# Nanobody replacements at an interface with tRNA(adenine(34)) deaminase

Target, tRNA(adenine(34)) deaminase: MDLKDYLENVTIKRSENKRESWDEYFKKIAKIIAERSTCTHRKVGAVIVKDKRILATGYNQPPSGFPHCDEIGCIRDDLGIPSGRNQEICYGLHAEQNALMQAAKFGISTEGATMYVTHKPCSVCARLIINAGIKRVVYIEGYPDPLTDFFFGKCEIEVEGDENR

Starting nanobody, numbered sequentially rather than by an antibody scheme: QVQLQESGGGLVQAGGSLRLSCAASGTILKIIEMGWYRQAPGKERELVASILITGSTIYADSVKGRFTISRDNAKNTVYLQMNSLKPEDTAVYYCAVLAFEAGSGPFAPMYWGQGTQVTVSS

The two are predicted to dock like this:
């Protein structure tokens, strides 16, 4: 076996596969947080972490004290709003927004933190994430969003995640 | 309100063992994660071990193979079995619980215990 064949076949996955990474651990927590959402379309969860310490969490939900969407009904469905249109017409705050608001409510700085979120942030959330001082975003799934990519790229946010096509 | 009761700290010789426990009570809707953090003087608080409601665990590299985290879901209690203790394990150990609480809003806060001192003499 020559050196070229060896180098092409050598595997370095062993260390990556021997232990659950911290990223995989915190992504699991984001999924569990998402299960609390009562949204009939998409359940989203977010976790803000710095130095392996959880700073804040959130899931998509109407504001505290407002009826849940499985109780009052989805305003988008009731008005017949097509997917991807008029996204501002929704009772719910996004998981990212609620996580940032938990940090604000409890006086916790998110500077230098990583956000783990079940779905790729929209462009509004991307701008909030940037201004919160978050430096890294890890999402599990999502659709392409050129404006989000533009803001994260220009502001040098480290981004990891799998996009759906 | 969520309350945490910690026990099991103390002074032990190097190579010895201790078992920490922490019980969560109060207006808990769902516990997502329970864990142990530690803070030595002049250092930041660091994660030691955590266990999810699903049973998944994670450990700091410095304690793998020596510490074991477990939980009793019926009692909302988390345990840390600490074996082969070293002087560098000396710290205040904090129980931490990530949980949804009644009336807390669209997020799960992290709740902290008051801490218990673990001192490992050489």
């Amino acid at each position: 076996m020559d050196l070229k064949d060896y180098l092409e076949n050598v595997t370095i996955k062993r260390s990556e596969n021997k232990r659950e990474s911290w990223d995989e651990y915190f992504k699991k927590i984001a999924k569990i947080i998402a299960e609390r959402s009562t949204c009939t379309h998409r359940k989203v969860g977010a976790v803000i972490v710095k130095d392996k310490r959880i700073l804040a969490t959130g899931y998509n939900q109407p504001p505290s004290g407002f009826p849940h969407c499985d109780e009052i009904g989805c305003i988008r469905d009731d008005l017949g709003i097509p997917s991807g249109r008029n996204q501002e017409i929704c009772y719910g705050l996004h998981a990212e927004q609620n996580a940032l608001m938990q940090a604000a409510k409890f006086g916790i700085s998110t500077e230098g933190a990583t956000m783990y979120v079940t779905h790729k942030p929209c462009s509004v959330c991307a701008r909030l994430i940037i201004n919160a001082g978050i430096k890294r975003v890890v999402y599990i799934e999502g659709y392409p969003d050129p404006l989000t990519d533009f803001f994260f790229g220009k502001c040098e946010i480290e981004v990891e995640g799998d996009e759906n096509r | 309100q969520v309350q945490l009761q910690e026990s099991g700290g103390g002074l032990v010789q190097a190579g010895g063992s201790l078992r920490l426990s922490c019980a969560a009570s109060g207006t808990i809707l769902k516990i997502i994660e329970m864990g142990w953090y530690r803070q030595a003087p002049g250092k930041e608080r660091e994660l030691v071990a955590s266990i999810l409601i699903t049973g998944s665990t994670i450990y700091a590299d410095s304690v793998k193979g020596r510490f074991t985290i477990s939980r009793d879901n019926a009692k909302n209690t988390v345990y840390l079995q600490m074996n082969s203790l070293k002087p560098e394990d000396t710290a205040v150990y904090y129980c931490a619980v990530l949980a949804f609480e009644a009336g807390s809003g669209p997020f799960a806060p992290m709740y902290w215990g008051q801490g218990t001192q673990v001192t490992v003499s050489s």

Every structure and binding change here came from a computational model of the interface, and none was measured.

## CDR3 and its partners in CDR1 and CDR2

Step 1 replaced the nanobody's Pro106 with glutamine (P106Q), and predicted binding was far weaker than for the parent, the best design so far. Pro106, in CDR3, had rested against target Tyr59, Gln61 and Asn98, with a backbone hydrogen bond to Tyr59. The variant could not be docked reliably. Proline restricts the backbone, so it may have helped shape the loop in this parent.

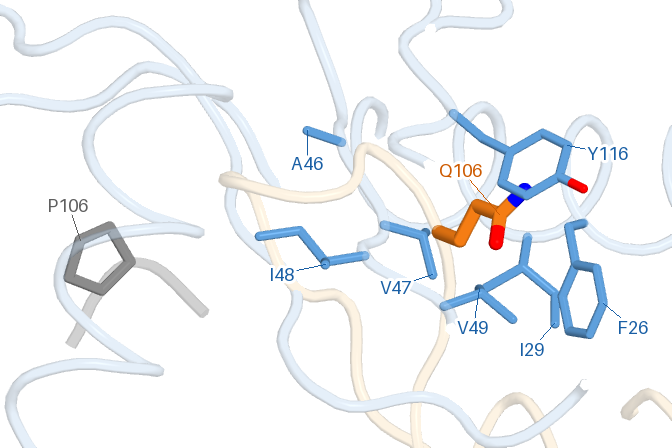
P106Q overlaid on the parent's pose, with the old side chain gray, the new one orange and target residues, including Phe26, Ile29 and Val47, blue. Here and below, any dashes link polar atoms that lie close in one sampled model; the text follows the consensus of the predictions, so the two can differ.

Step 2 combined E33S, L52F and F100W and was predicted to bind much worse. Glu33 in CDR1 had hydrogen-bonded to target Tyr25, Leu52 in CDR2 had lain against target Tyr25, Lys28 and Ile29, and Phe100 in CDR3 had covered target Ile33, Arg36 and Tyr59. No dependable pose emerged, so a lost hydrogen bond could not be distinguished from crowding by the larger rings.

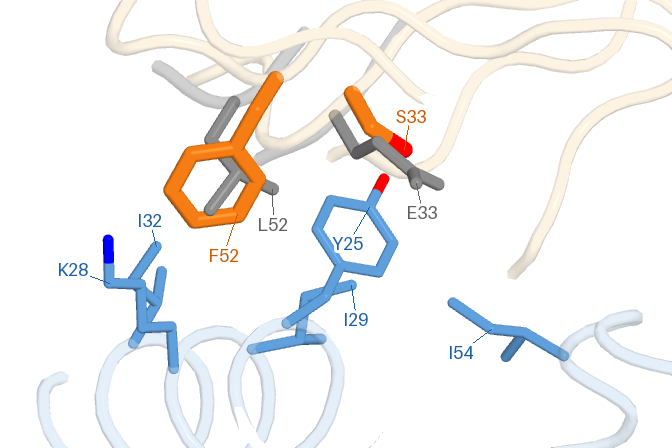
L52F and E33S with target Tyr25, Lys28, Ile29 and Ile32.

In step 3, L98V with P106A was computed to be strongly unfavorable. The shorter Val98 in CDR3 still reached target Ile54 but no longer Thr57. Ala106 kept proline's packing partners and lost its backbone bond to target Tyr59, although the neighboring Gly105 picked one up. The binder's Phe107 also came away from target Phe106. Thinner hydrophobic packing may explain the drop, though neither replacement was isolated.

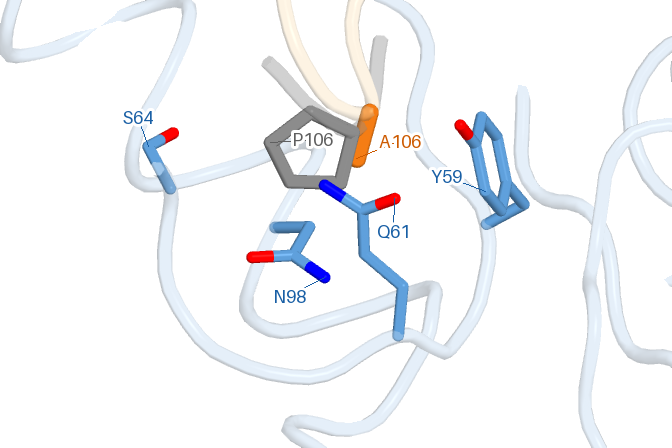
P106A among target Tyr59, Gln61, Ser64 and Asn98.

Step 4, I51L plus G105Y, also left predicted binding far weaker. Ile51 in CDR2 had only grazed target Tyr25, and Gly105 had only grazed target Tyr59 and Ser64. Those light contacts did not explain the loss, and the variant's placement was too uncertain to interpret.

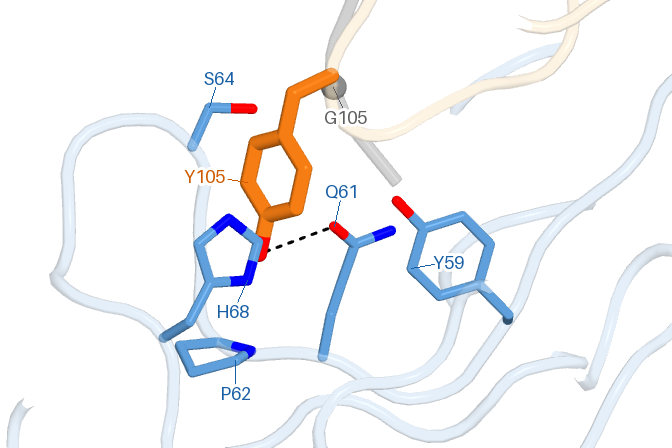
G105Y near target Tyr59, Gln61, Ser64 and His68.

The L29F, I58Y and G105K variant of step 5 was predicted to bind worse. Phe29 in CDR1 pressed against target Arg36, which leucine had hardly reached, and the Lys105 backbone bonded to target Tyr59. In CDR2, Tyr58 added a hydrogen bond to target Trp22 but gave up isoleucine's packing on Tyr25. The binder's Pro106 also lost its packing on target Tyr59. The new contacts apparently did not make up for the old ones.

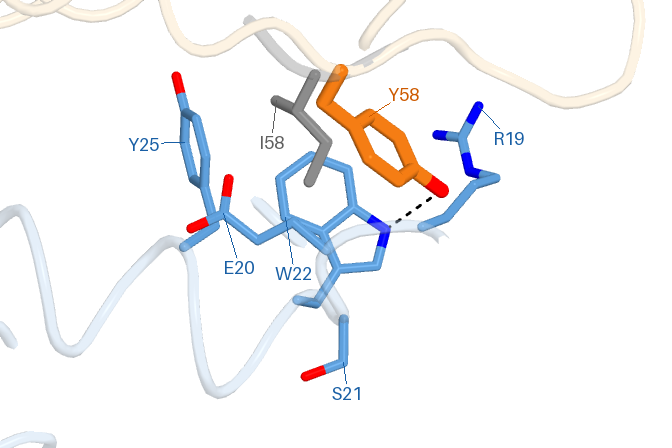
I58Y beside target Glu20, Ser21, Trp22 and Tyr25.

## CDR3 along target Thr57, Gln102 and Phe106

Step 6 introduced P109F, and predicted binding was stronger. Pro109 had scarcely touched target Gln102, whereas Phe109 lay against target Phe106. Pairing two aromatic rings buries nonpolar surface, a plausible source of the gain. The wider interface shifted too: the backbone of binder Ser50 and Ile51 bonded to target Tyr25, while Glu33 lost its bond to that tyrosine and Pro106 lost its hold on target Tyr59. This variant became the parent.

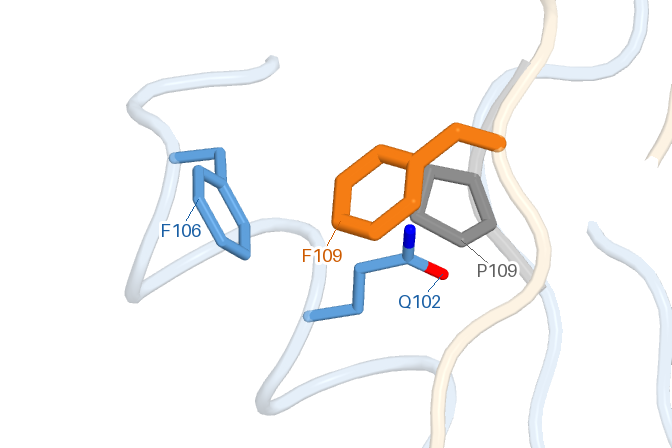
P109F with target Gln102 and Phe106.

For step 7, I32L, L98S and F109L together were computed to be highly unfavorable. Leu32 in CDR1 added target Ile29 to its existing partners, target Ile32 and Ile33, and Leu109 still met target Phe106, though without a ring. Ser98, however, lost target Thr57 and only brushed Ile54. A small polar side chain is poor cover for an isoleucine, making L98S a reasonable but unproven suspect.

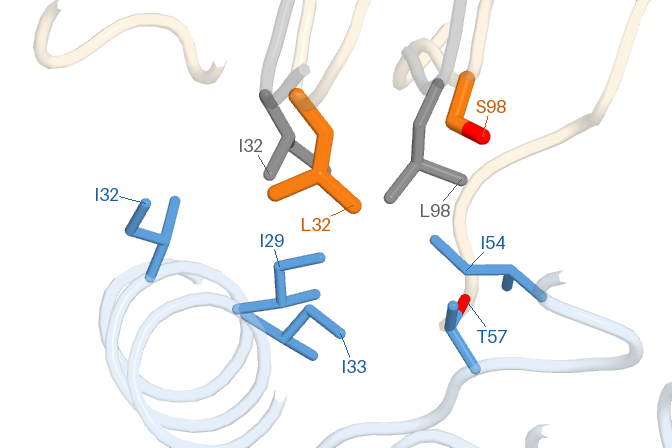
I32L and L98S with target Ile29, Ile32, Ile33, Ile54 and Thr57.

Step 8 brought in L52M, A108R and F109N, and predicted binding was much weaker. In the parent, Leu52 had spanned target Tyr25, Lys28, Ile29 and Ile32, Ala108 had sat against target Thr57, and Phe109 had met target Phe106. The model found no convincing arrangement for the variant. Putting charged and polar groups at two neighboring nonpolar contacts probably contributed.

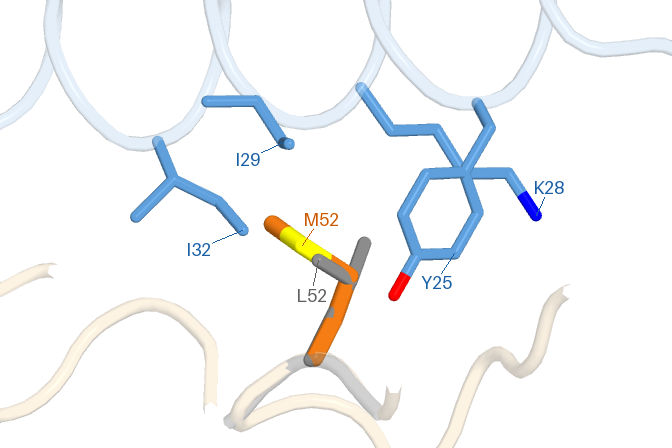
L52M overlaid on the parent's pose, with target Tyr25, Lys28, Ile29 and Ile32.

A108N alone, in step 9, was predicted to bind far worse. Alanine had packed against target Thr57 while its backbone bonded to target Thr57 and Gln102. Asparagine still hydrogen-bonded to both but lost the packing. Farther away, the salt bridge from binder Lys30 to target Glu35 disappeared. The site seemed too tight for a larger polar group to enter without disturbing the rest of the interface.

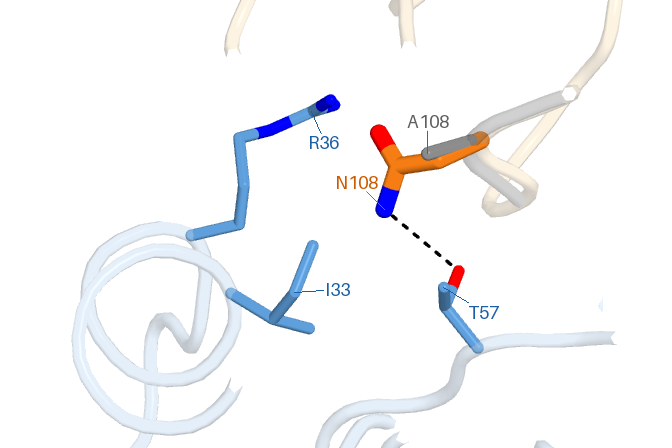
A108N near target Ile33, Arg36 and Thr57.

Step 10 tried S56Y, F100I and F107Y, a strongly unfavorable set by computation. Tyr56 in CDR2 traded a hydrogen bond with target Lys28 for packing on Lys28 and Tyr25. Tyr107 kept the same partners as phenylalanine, target Gln102 and Phe106. Ile100 retained target Arg36 but lost Ile33 and Tyr59, suggesting that a broad ring suited that spot better, although the replacements were not separated.

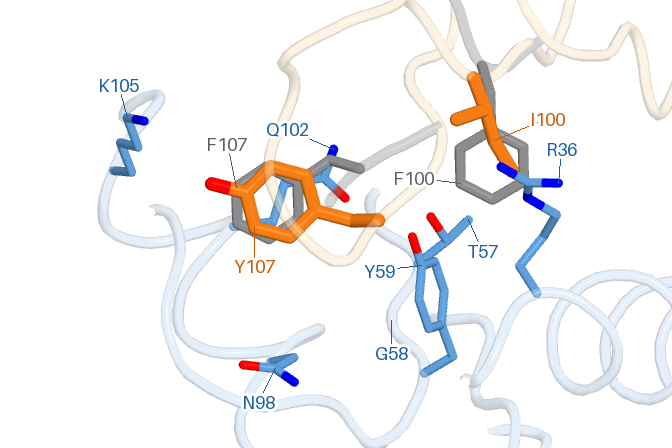
F107Y and F100I with target Arg36, Tyr59, Gln102 and Lys105.

With A108S in step 11, predicted binding was weaker, though by less than with asparagine. Serine likewise hydrogen-bonded to target Thr57 and kept the backbone bond to Gln102, but lacked alanine's packing. Framework residue Tyr37 also lost its contacts with target Lys52 and Arg53. Even a hydroxyl appeared costly where a plain methyl group had fitted.

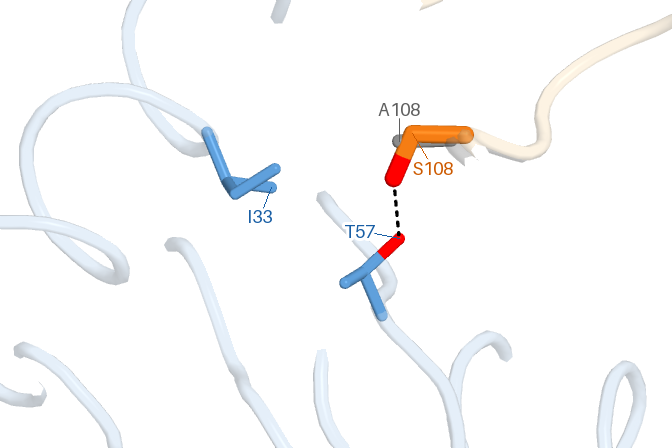
A108S beside target Ile33 and Thr57.

## The Trp22 and Tyr25 helix and the Gln61 loop of the target

Step 12 joined I58N, F100Y and P106Q, and this design was predicted to bind better. Asn58 preserved the packing on target Trp22 and Tyr25 and added a hydrogen bond to the backbone of target Glu20. Tyr100 kept all of phenylalanine's partners. Gln106 hydrogen-bonded to target Gln61 and Ser64, a good match of an amide to a polar loop. The binder's Lys30 lost its salt bridge with target Glu35. All three replacements were carried forward.

P106Q had been very unfavorable on its own in step 1. By now, however, Pro106 had already lost its contacts with target Tyr59, so there may have been less to give up. The two accompanying replacements could equally have made the difference.

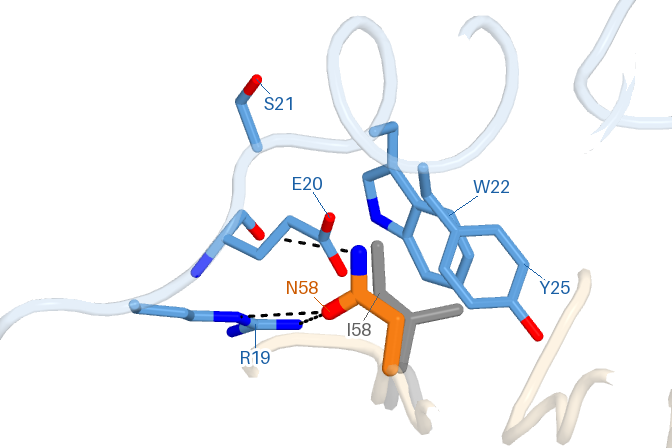
I58N with target Glu20, Ser21, Trp22 and Tyr25.

In step 13, the CDR1 pair K30R and E33D was computed to be favorable. Lys30 had been without a stable partner, and Arg30 restored the salt bridge to target Glu35. Glu33 had merely skimmed target Tyr25 and Ile29, while Asp33 nestled against both and hydrogen-bonded to Tyr25. Both replacements kept their charge, so the gain probably came from geometry, with arginine offering a broader charged group and aspartate a shorter reach. The pair passed into the new parent.

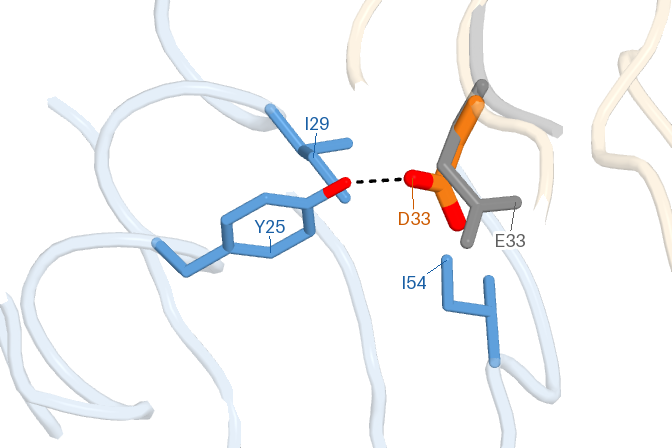
E33D with target Tyr25, Ile29 and Ile54.

Step 14 made Y59G in CDR2, and predicted binding was essentially unchanged. The binder's Tyr59 had made only glancing contact with target Trp22, and the glycine backbone bonded to target Arg19. The ring apparently contributed little to the interface. The parent was retained.

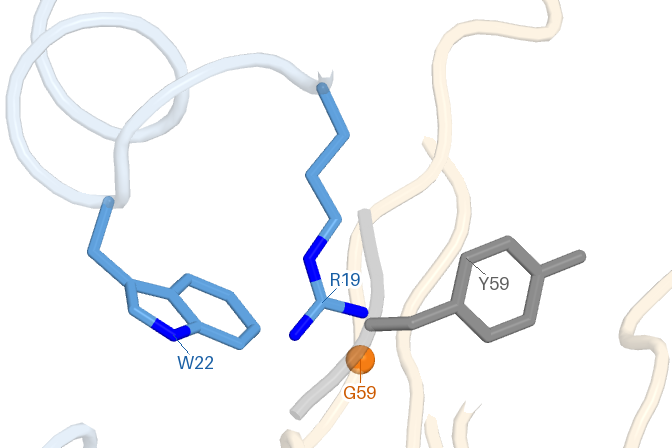
Y59G near target Arg19 and Trp22.

S50Y with Q106Y, step 15, was predicted to bind much worse. Ser50 in CDR2 had been tucked against target Trp22 and Tyr25, and Gln106 had bonded to target Gln61 and Ser64. The variant had no trustworthy pose. A tyrosine could have crowded the first site or broken the hydrogen bonds at the second.

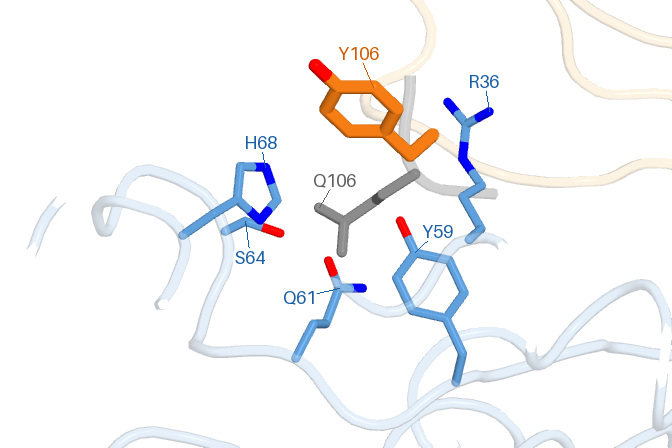
Q106Y overlaid on the parent's pose, with target Arg36, Tyr59, Gln61 and Ser64.

Step 16 grouped L52P, N58A and G105L and gave weaker predicted binding. Pro52 touched only target Tyr25, giving up Lys28, Ile29, Ile32 and leucine's backbone hydrogen bond. Ala58 stayed on target Trp22 and Tyr25 but lost asparagine's contact with Glu20 and its bond to the Ser21 backbone. At position 105, the backbone bond moved from target Arg36 to Tyr59. Reduced CDR2 contact was a likely cause.

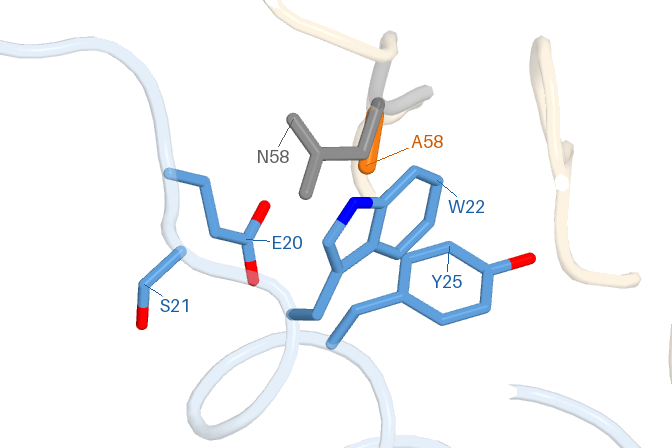
N58A beside target Glu20, Ser21, Trp22 and Tyr25.

## CDR1 and CDR3 at target Tyr25, Phe106 and Arg36

The step 17 replacements, D33L and F109L, were computed to be very unfavorable. Leu33 kept target Ile29 but lost Tyr25, having no side-chain group able to accept a hydrogen bond. Leu109 touched both target Gln102 and Phe106, yet could not reproduce the ring-to-ring contact. Both designs carrying F109L fared far worse, but each had other replacements, so its own share remained uncertain.

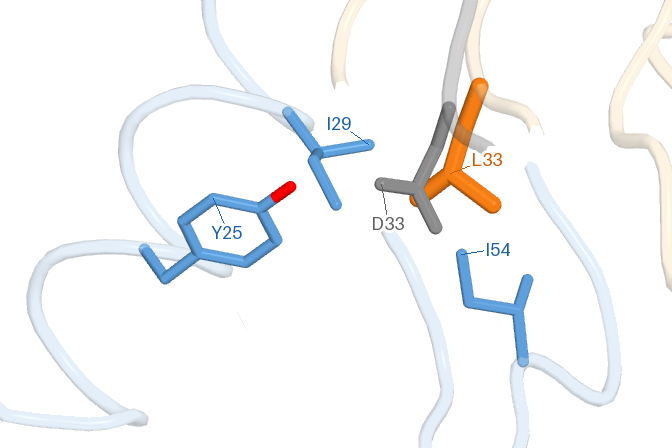
D33L with target Tyr25, Ile29 and Ile54.

Step 18 tested G105K alone, and the variant was predicted to bind about as well as the parent. The backbone hydrogen bond switched from target Arg36 to Tyr59, while the neighboring Gln106 lost its packing on target Gln61 and its bond to Ser64. The lysine side chain found no partner of its own, and the rearrangement seemed to balance out. The parent kept glycine.

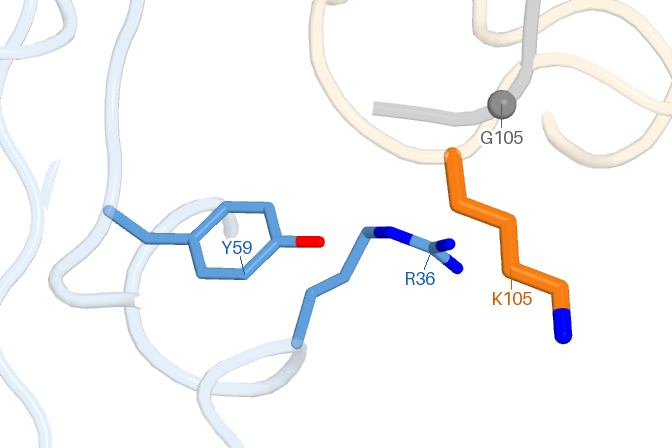
G105K with target Arg36 and Tyr59.

## The whole interface

The best design was the step 13 variant, carrying K30R, E33D, I58N, F100Y, P106Q and P109F. It had a confidently modelled interface and was predicted to bind far better than the starting nanobody.

Its sequence: QVQLQESGGGLVQAGGSLRLSCAASGTILRIIDMGWYRQAPGKERELVASILITGSTNYADSVKGRFTISRDNAKNTVYLQMNSLKPEDTAVYYCAVLAYEAGSGQFAFMYWGQGTQVTVSS

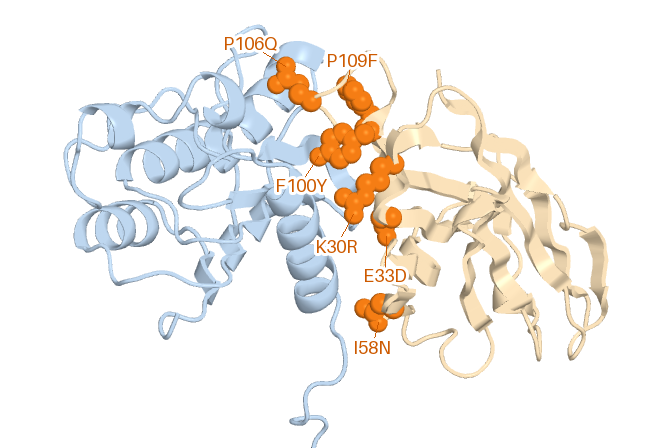
The final complex, with the target pale blue, the nanobody pale orange and the side chains that differ from the start as orange spheres.

The clearest preferences, each supported by single replacements, lay in CDR3. The predictions favored phenylalanine at binder position 109, against target Phe106, and alanine at 108, near target Thr57 and Gln102. Around these, the best design kept Phe107 on target Gln102 and Phe106, Leu98 and Met110 on target Ile54, and an aromatic ring at 100 over target Ile33 and Arg36.

The other main anchor was the target helix bearing Trp22, Tyr25 and Ile29. On evidence from combined replacements, the predictions favored a small residue at binder position 50, leucine at 52 and aspartate at 33, bonded to target Tyr25. At the polar edges they favored Arg30 opposite target Glu35, Asn58 beside the target backbone at Glu20 and Ser21, and Gln106 reaching target Gln61 and Ser64, the last only alongside other changes. Binder positions 59 and 105 tolerated glycine and lysine, respectively.

The predictions argued against polar or larger side chains at 108 and, less directly, against shortening Leu98, removing the rings at 100 or 109, or putting tyrosine at 50. An added hydrogen bond did not reliably improve predicted binding when it came at the cost of existing packing.